Interviewer: The target is a bacterial DUF192 domain-containing protein, with this sequence: MQTTTLTTADGTLVCSSCLLAIRPWQRLRGLLGRSGLAAGEGMYFRPAGSIHMFFMRFAIDAIFLDRDLNVIDVERGLQPWKMASRRGAKVVIEVADGAAAGVQTGDRLVLGTIEG

The starting design is this minibinder: NSEDEEVEEAQYQSLFVAKIFAVQPGQAERLLRAMRANGAAPKYIRFHQRLVANPEFLRLARSDPKDRERKYRRFRRRHPEIFQ

This is the structural model for those sequences.
């Protein structure tokens, strides 16, 4: 699976190892079966407008973005068995619980060089 | 528009995957309760109910994980009414 870095437009690192879930089967597996995310780990879901935490074992921060990667909102500490969505979202990024602390509505995020 | 259609299709794919785990005893009911508690739209509640009652889906969910993407695409084509 391909990876990239994720930063805010002002250069703040959000995710150093962000997995790209852009094919259906990649989104299908997602983070299921994992016991957690290390700081710097994340997953980029495109297309996506919502997230569910069914059968998940740990909480995450969910960043909702429009097609141009402008942050619509952040659902912080989304717990197992919860759902969240935001109108207009085309991308969802999942990072470790607390890792989106520096990300605010209206920020623009930037993907780095794609590896893999 | 086509972007909204892609997002909706991804949402059905994501919920479809959750239902694979729901074939274990008691898990379909647990998942339905969680969907209701989260305020899931009626169309996704109907999607859940139709899917977990479908014999072809139940066989798919118990099959080898390696084949699931191919079987999903076949199931999607054969049962378009479930994904509306």

Designer: All the structures and binding outcomes here are computed predictions, and none has been measured.

Interviewer: What happens with E6D in the binder?

Designer: By the model, it is far less likely to bind. E6, in the first helix, packs against the target's P47, while the D6 variant cannot be placed reliably on the target. Aspartate keeps the charge but is one carbon shorter, so reach may matter here.

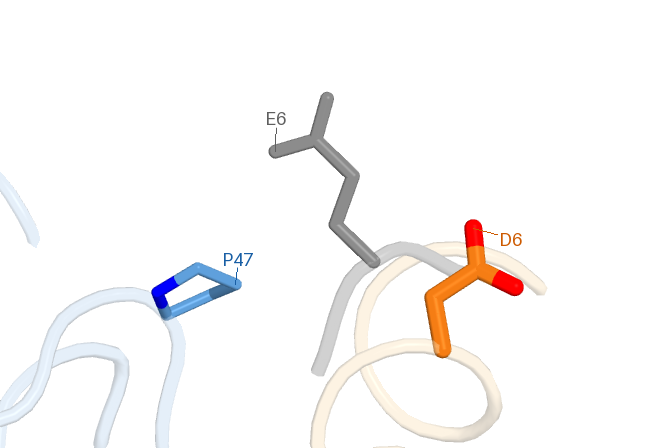
E6D beside target P47, with the old side chain in gray, the new one in orange and target residues in blue. Each close-up shows one of several predicted models, with close polar atoms joined by dashes; a bond that most other predictions lack is treated as absent in the text.

Interviewer: Next come A18L and F21L together.

Designer: Predicted binding becomes much less likely. In the first helix, A18 grazes the target's H52, F54 and F55, and F21 rests against its L32 and F55. The variant has no dependable bound structure. Leucine could crowd position 18 or leave a gap at 21, and this round cannot separate the two.

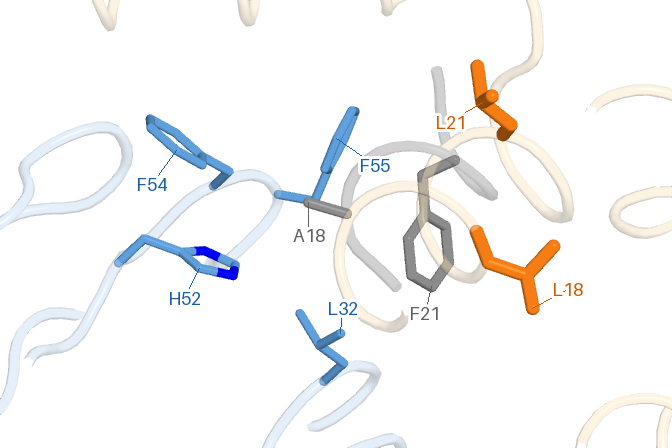
A18L and F21L, overlaid on the earlier pose, with target L32, H52, F54 and F55.

Interviewer: How does R30F fare?

Designer: The modelled chance of binding falls sharply. R30, in the second helix, lies against the target's W81, and with phenylalanine the binding position is uncertain. A long, flexible, positive side chain may suit that tryptophan better than a rigid ring does.

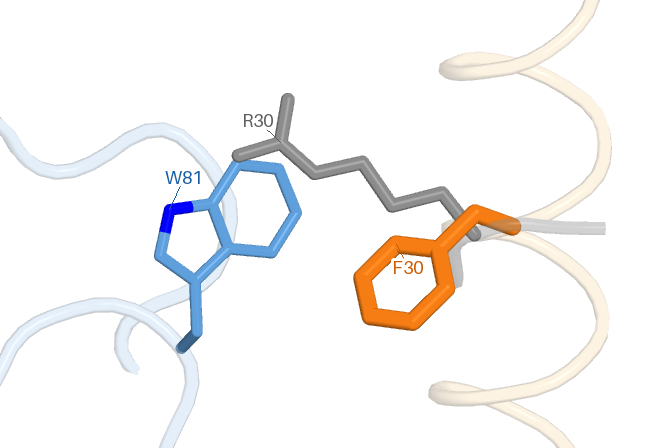
R30F next to target W81.

Interviewer: And V7I with R30V?

Designer: That pair is less likely to bind, the model says. I7 keeps valine's contacts with the target's A48 and K90 and adds P47, while V30 still meets W81. Elsewhere, the binder's Q13 gains target L28 and its Y72 gains W25, but its E3 stops packing on R67 and its A10 leaves P47. The interface seems to shift without benefit, and neither mutation can be singled out.

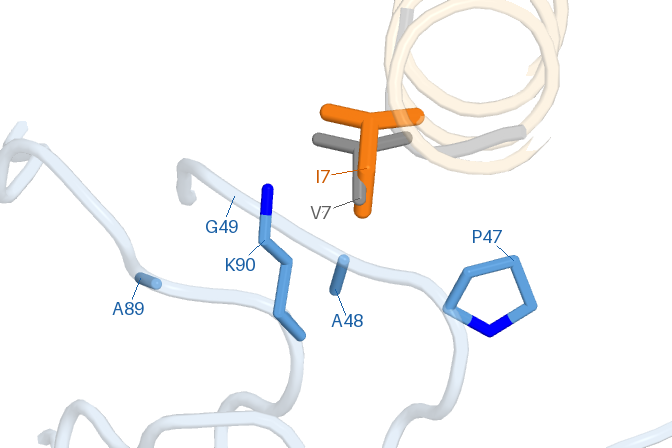
V7I among target P47, A48, G49, A89 and K90.

Interviewer: What about E3R and R30E?

Designer: The model rates binding far less likely. E3, early in the first helix, lies against the target's R67 and K90 and forms a salt bridge with R67. Arginine would bring a positive charge to those positive residues, while E30 reverses the charge beside target W81. Either could hurt, and no clear complex emerges.

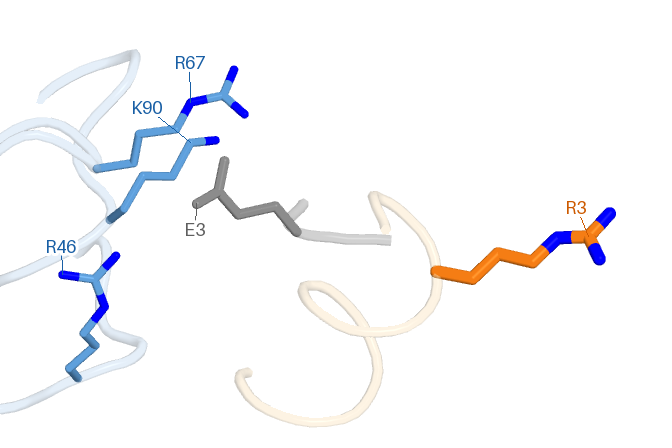
E3R, overlaid on the earlier pose, with target R46, R67 and K90.

Interviewer: Then V7Q and H79Y?

Designer: This variant is much less likely to bind in the model. V7 fits against the target's A48 and K90, whereas H79 sits in a binder loop with no lasting target contact. The variant's placement is unresolved. Polar glutamine may be a poor substitute for a compact hydrophobic residue, though H79Y could contribute too.

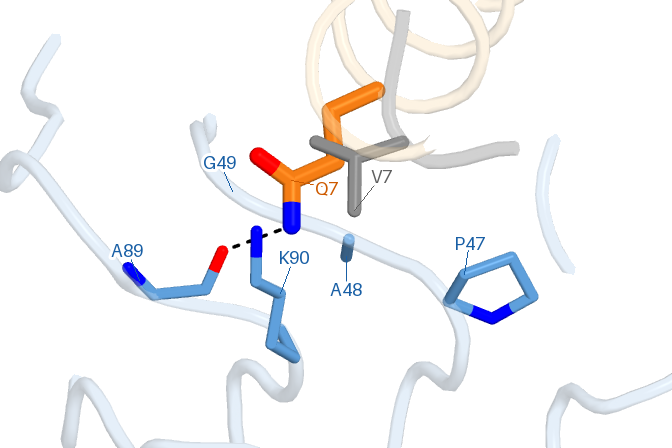
V7Q with target P47, A48, G49, A89 and K90.

Interviewer: What do A18M and A34Y do?

Designer: They make binding far less likely, by the model. Both alanines face the target's F54, with A18 brushing it from the first helix and A34 packing against it from the second. The bulkier variant has no trustworthy pose. I suspect a lack of room at one or both positions.

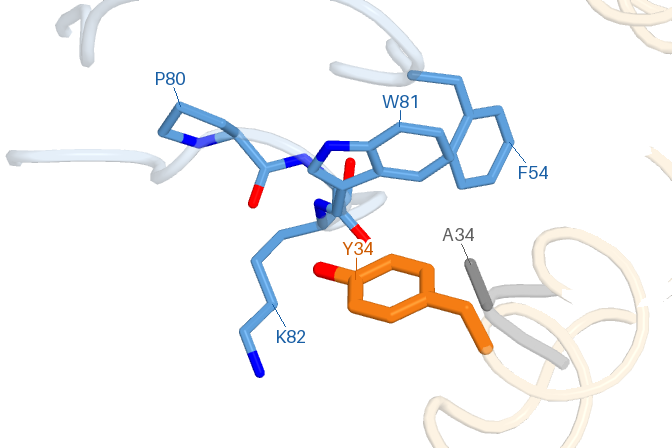
A34Y, overlaid on the earlier pose, with target F54, P80, W81 and K82.

Interviewer: What does the model make of A22M?

Designer: It finds binding less likely. A22, in the first helix, only skims the target's F55. Methionine could in principle reach further toward that ring, but the variant has no well-defined position on the target.

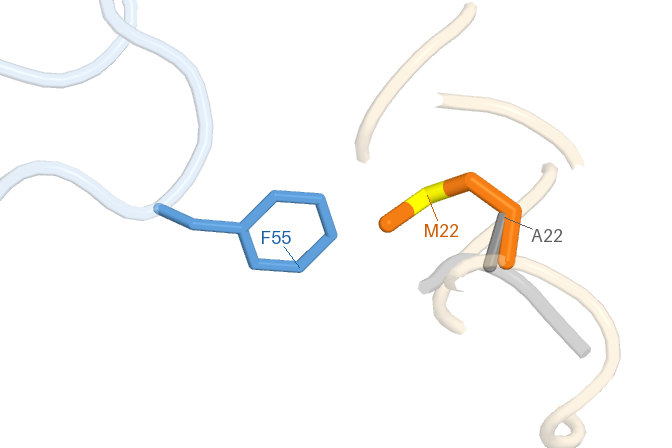
A22M near target F55.

Interviewer: And A22L, at the same position?

Designer: Again the predicted likelihood of binding drops. This time the complex is defined, but L22 skims the target's F55 just as alanine does. The contacts do not explain the loss, though both substitutions suggest that extra hydrophobic bulk is unhelpful here.

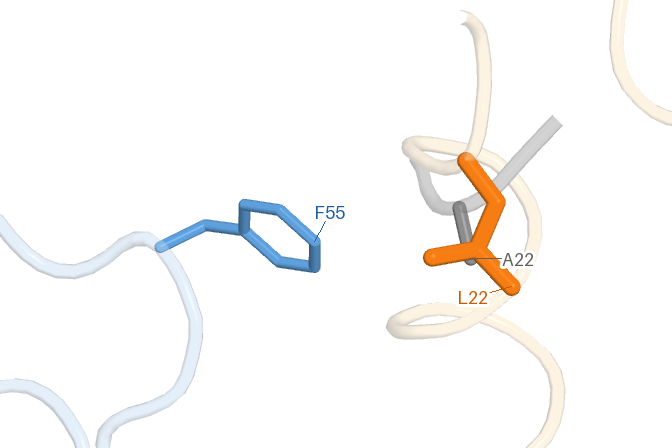
A22L near target F55.

Interviewer: How about D4F with V17T?

Designer: Binding is far less likely in the prediction. In the first helix, D4 forms a salt bridge with the target's K90, and V17 packs against its L28. Phenylalanine cannot make that bridge, and threonine puts a hydroxyl beside a hydrophobic residue. The variant cannot be positioned with confidence, and either change might be responsible.

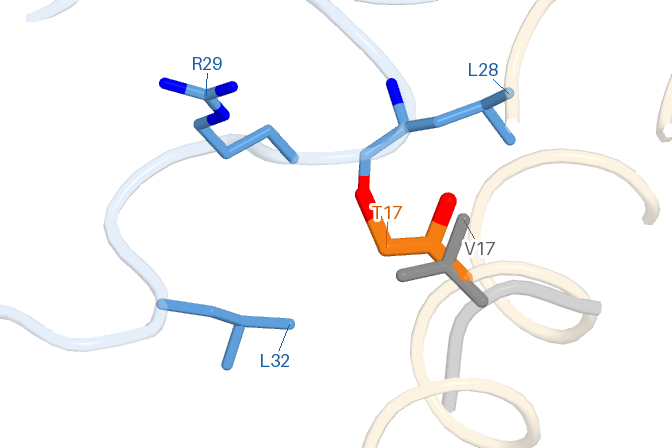
V17T with target L28, R29 and L32.

Interviewer: What comes of L15I?

Designer: A large fall in the modelled likelihood of binding. L15, in the first helix, makes only glancing contact with the target's H52 and F54, yet isoleucine leaves the bound arrangement uncertain. Those light contacts explain little. Isoleucine branches closer to the backbone, which might disturb the binder's own packing.

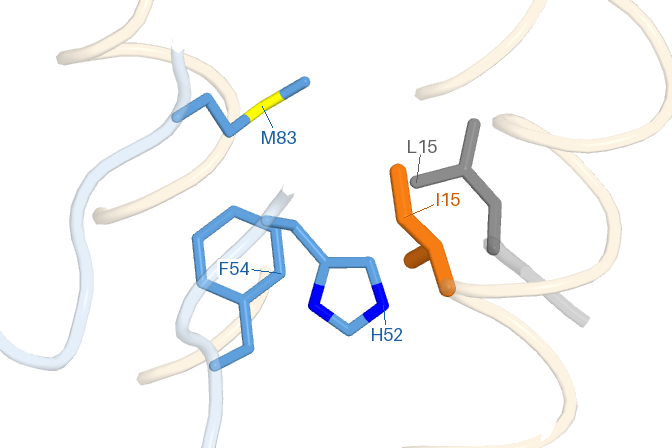
L15I with target H52, F54 and M83.

Interviewer: And L15G?

Designer: It too is far less likely to bind, by the model. Glycine removes the side chain that brushes the target's H52 and F54, and no reliable complex appears. It also tends to loosen helices. Taken together, these rounds suggest that leucine's shape helps support this part of the binder. The working design is still the starting sequence.

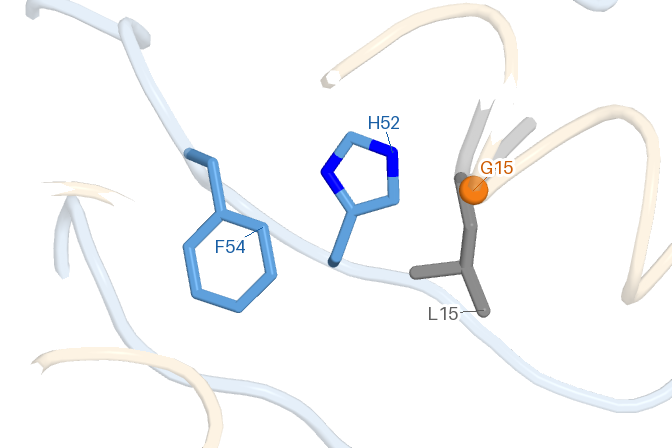
L15G with target H52 and F54.

Interviewer: Next is F21L paired with V52T.

Designer: The model makes this one more likely to bind, so it becomes the working design. L21 keeps phenylalanine's contact with the target's F55 but loses L32. Position 52, in the binder's third helix, has no consistent target contact as valine or threonine. The contacts do not account for the gain, and neither mutation alone can take credit. Leucine is evidently acceptable at 21 here, which casts suspicion on A18L in the earlier pair.

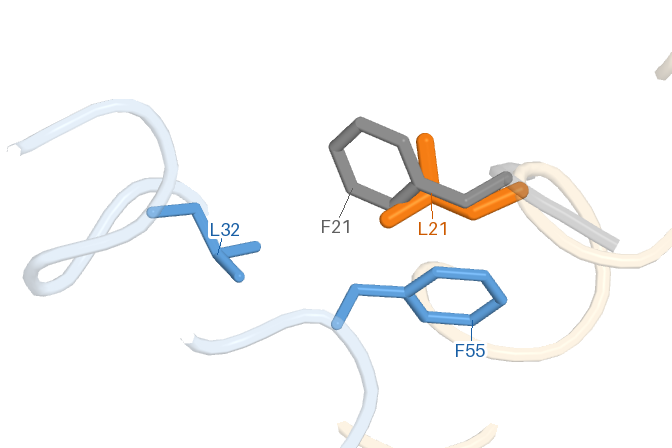
F21L with target L32 and F55.

Interviewer: What does Q11M do on that background?

Designer: It leaves the binder much less likely to bind, according to the model. Q11, in the first helix, hydrogen-bonds to S50 on a target strand. Methionine is similar in size but lacks the amide, and its complex is poorly defined. That hydrogen bond may help hold the helix in place.

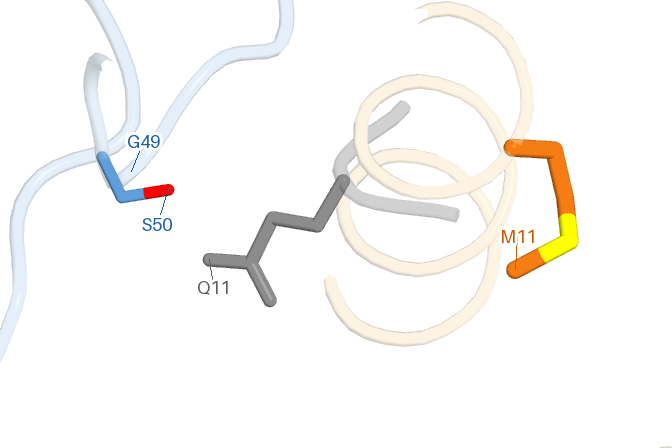
Q11M, overlaid on the earlier pose, with target G49 and S50.

Interviewer: And K19A?

Designer: Binding becomes more likely by the model, and A19 joins L21 and T52 in the working design. Neither lysine nor alanine at this first-helix position keeps up a contact with the target, and the binder's S14 loses a backbone hydrogen bond to target H52. So any benefit is probably indirect. Alanine favors helices, and removing a positive charge may suit a target surface rich in arginine and lysine.

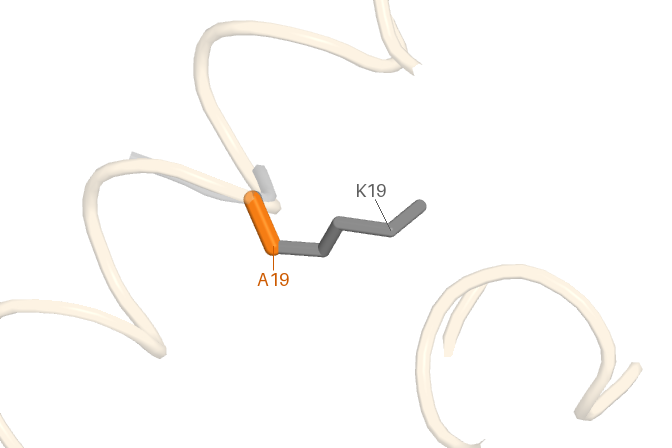
K19A, with no target residue near enough to be drawn.

Interviewer: What happens with R68D?

Designer: By the model it is far more likely to bind, and D68 enters the working design. R68, in the fifth helix, only brushes the target's L28. Aspartate packs against the target's W25 and R29 and forms a salt bridge with R29, plausibly turning repulsion into attraction. The first helix also gains contacts, with Q13 meeting target P24 and W25, and V17 meeting W25, although the binder's E69 loses P24. The binder appears to settle more closely around this target helix.

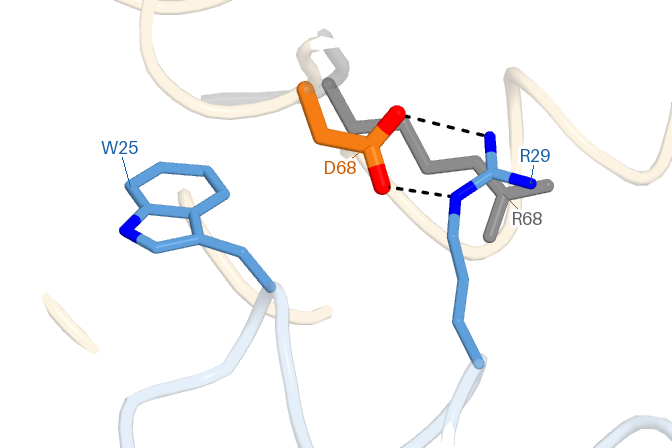
R68D with target W25 and R29.

Interviewer: How does V17A compare?

Designer: It is about as likely to bind, by the model, so the working design keeps valine. V17 packs on the target's W25 and L28, while alanine retains only W25. The binder's S14 picks up target P24, but its Q13 loses P24, its Q27 loses F55, and its D68 no longer packs on R29. The contacts do not show why these losses cost so little, but a smaller side chain seems tolerable here.

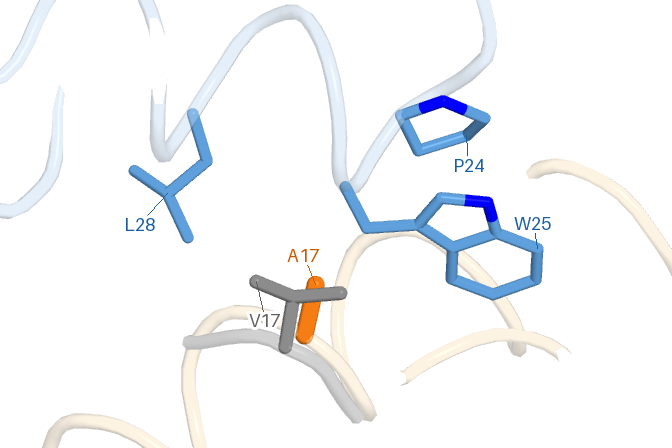
V17A with target P24, W25 and L28.

Interviewer: Which design comes out best overall?

Designer: The one carrying K19A, F21L, V52T and R68D. The model finds it far more likely to bind than the starting design and is confident of its interface, where L21 now touches the target's L28, L32 and F55. Its sequence is: NSEDEEVEEAQYQSLFVAAILAVQPGQAERLLRAMRANGAAPKYIRFHQRLTANPEFLRLARSDPKDDERKYRRFRRRHPEIFQ

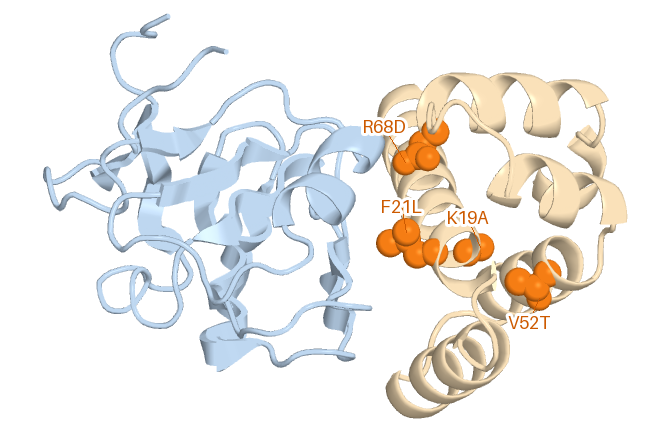
The whole final complex, with the target in pale blue, the binder in pale orange and the side chains that differ from the start as orange spheres.

Interviewer: So what does this target want from a binder?

Designer: The predictions favor acidic side chains facing the target's basic ones. The clearest case is binder D68 against R29, with E3 against R67 and D4 against K90 following the same pattern. They also favor hydrogen-bonding residues along the target's strand, with Q11 at S50 and S14 at H52, while binder N38 bonds to the backbone of W81 and M83.

Hydrophobic contacts of modest size carry much of the rest. Binder V7 meets target A48 and K90, valine or alanine at 17 meets W25, L21 meets L28, L32 and F55, and L31, A34 and M35 gather around F54. Binder Q13, E69 and Y72 help cover the target's W25.

The model favors keeping glutamate at binder position 6, leucine at 15 and arginine at 30, with alanine at 19. It argues against shortening E6, removing the amide of Q11, putting arginine at 68 or enlarging A22. Bulk at 18 or 34 and charge reversal at 3 also look best avoided, though that evidence comes only from paired mutations.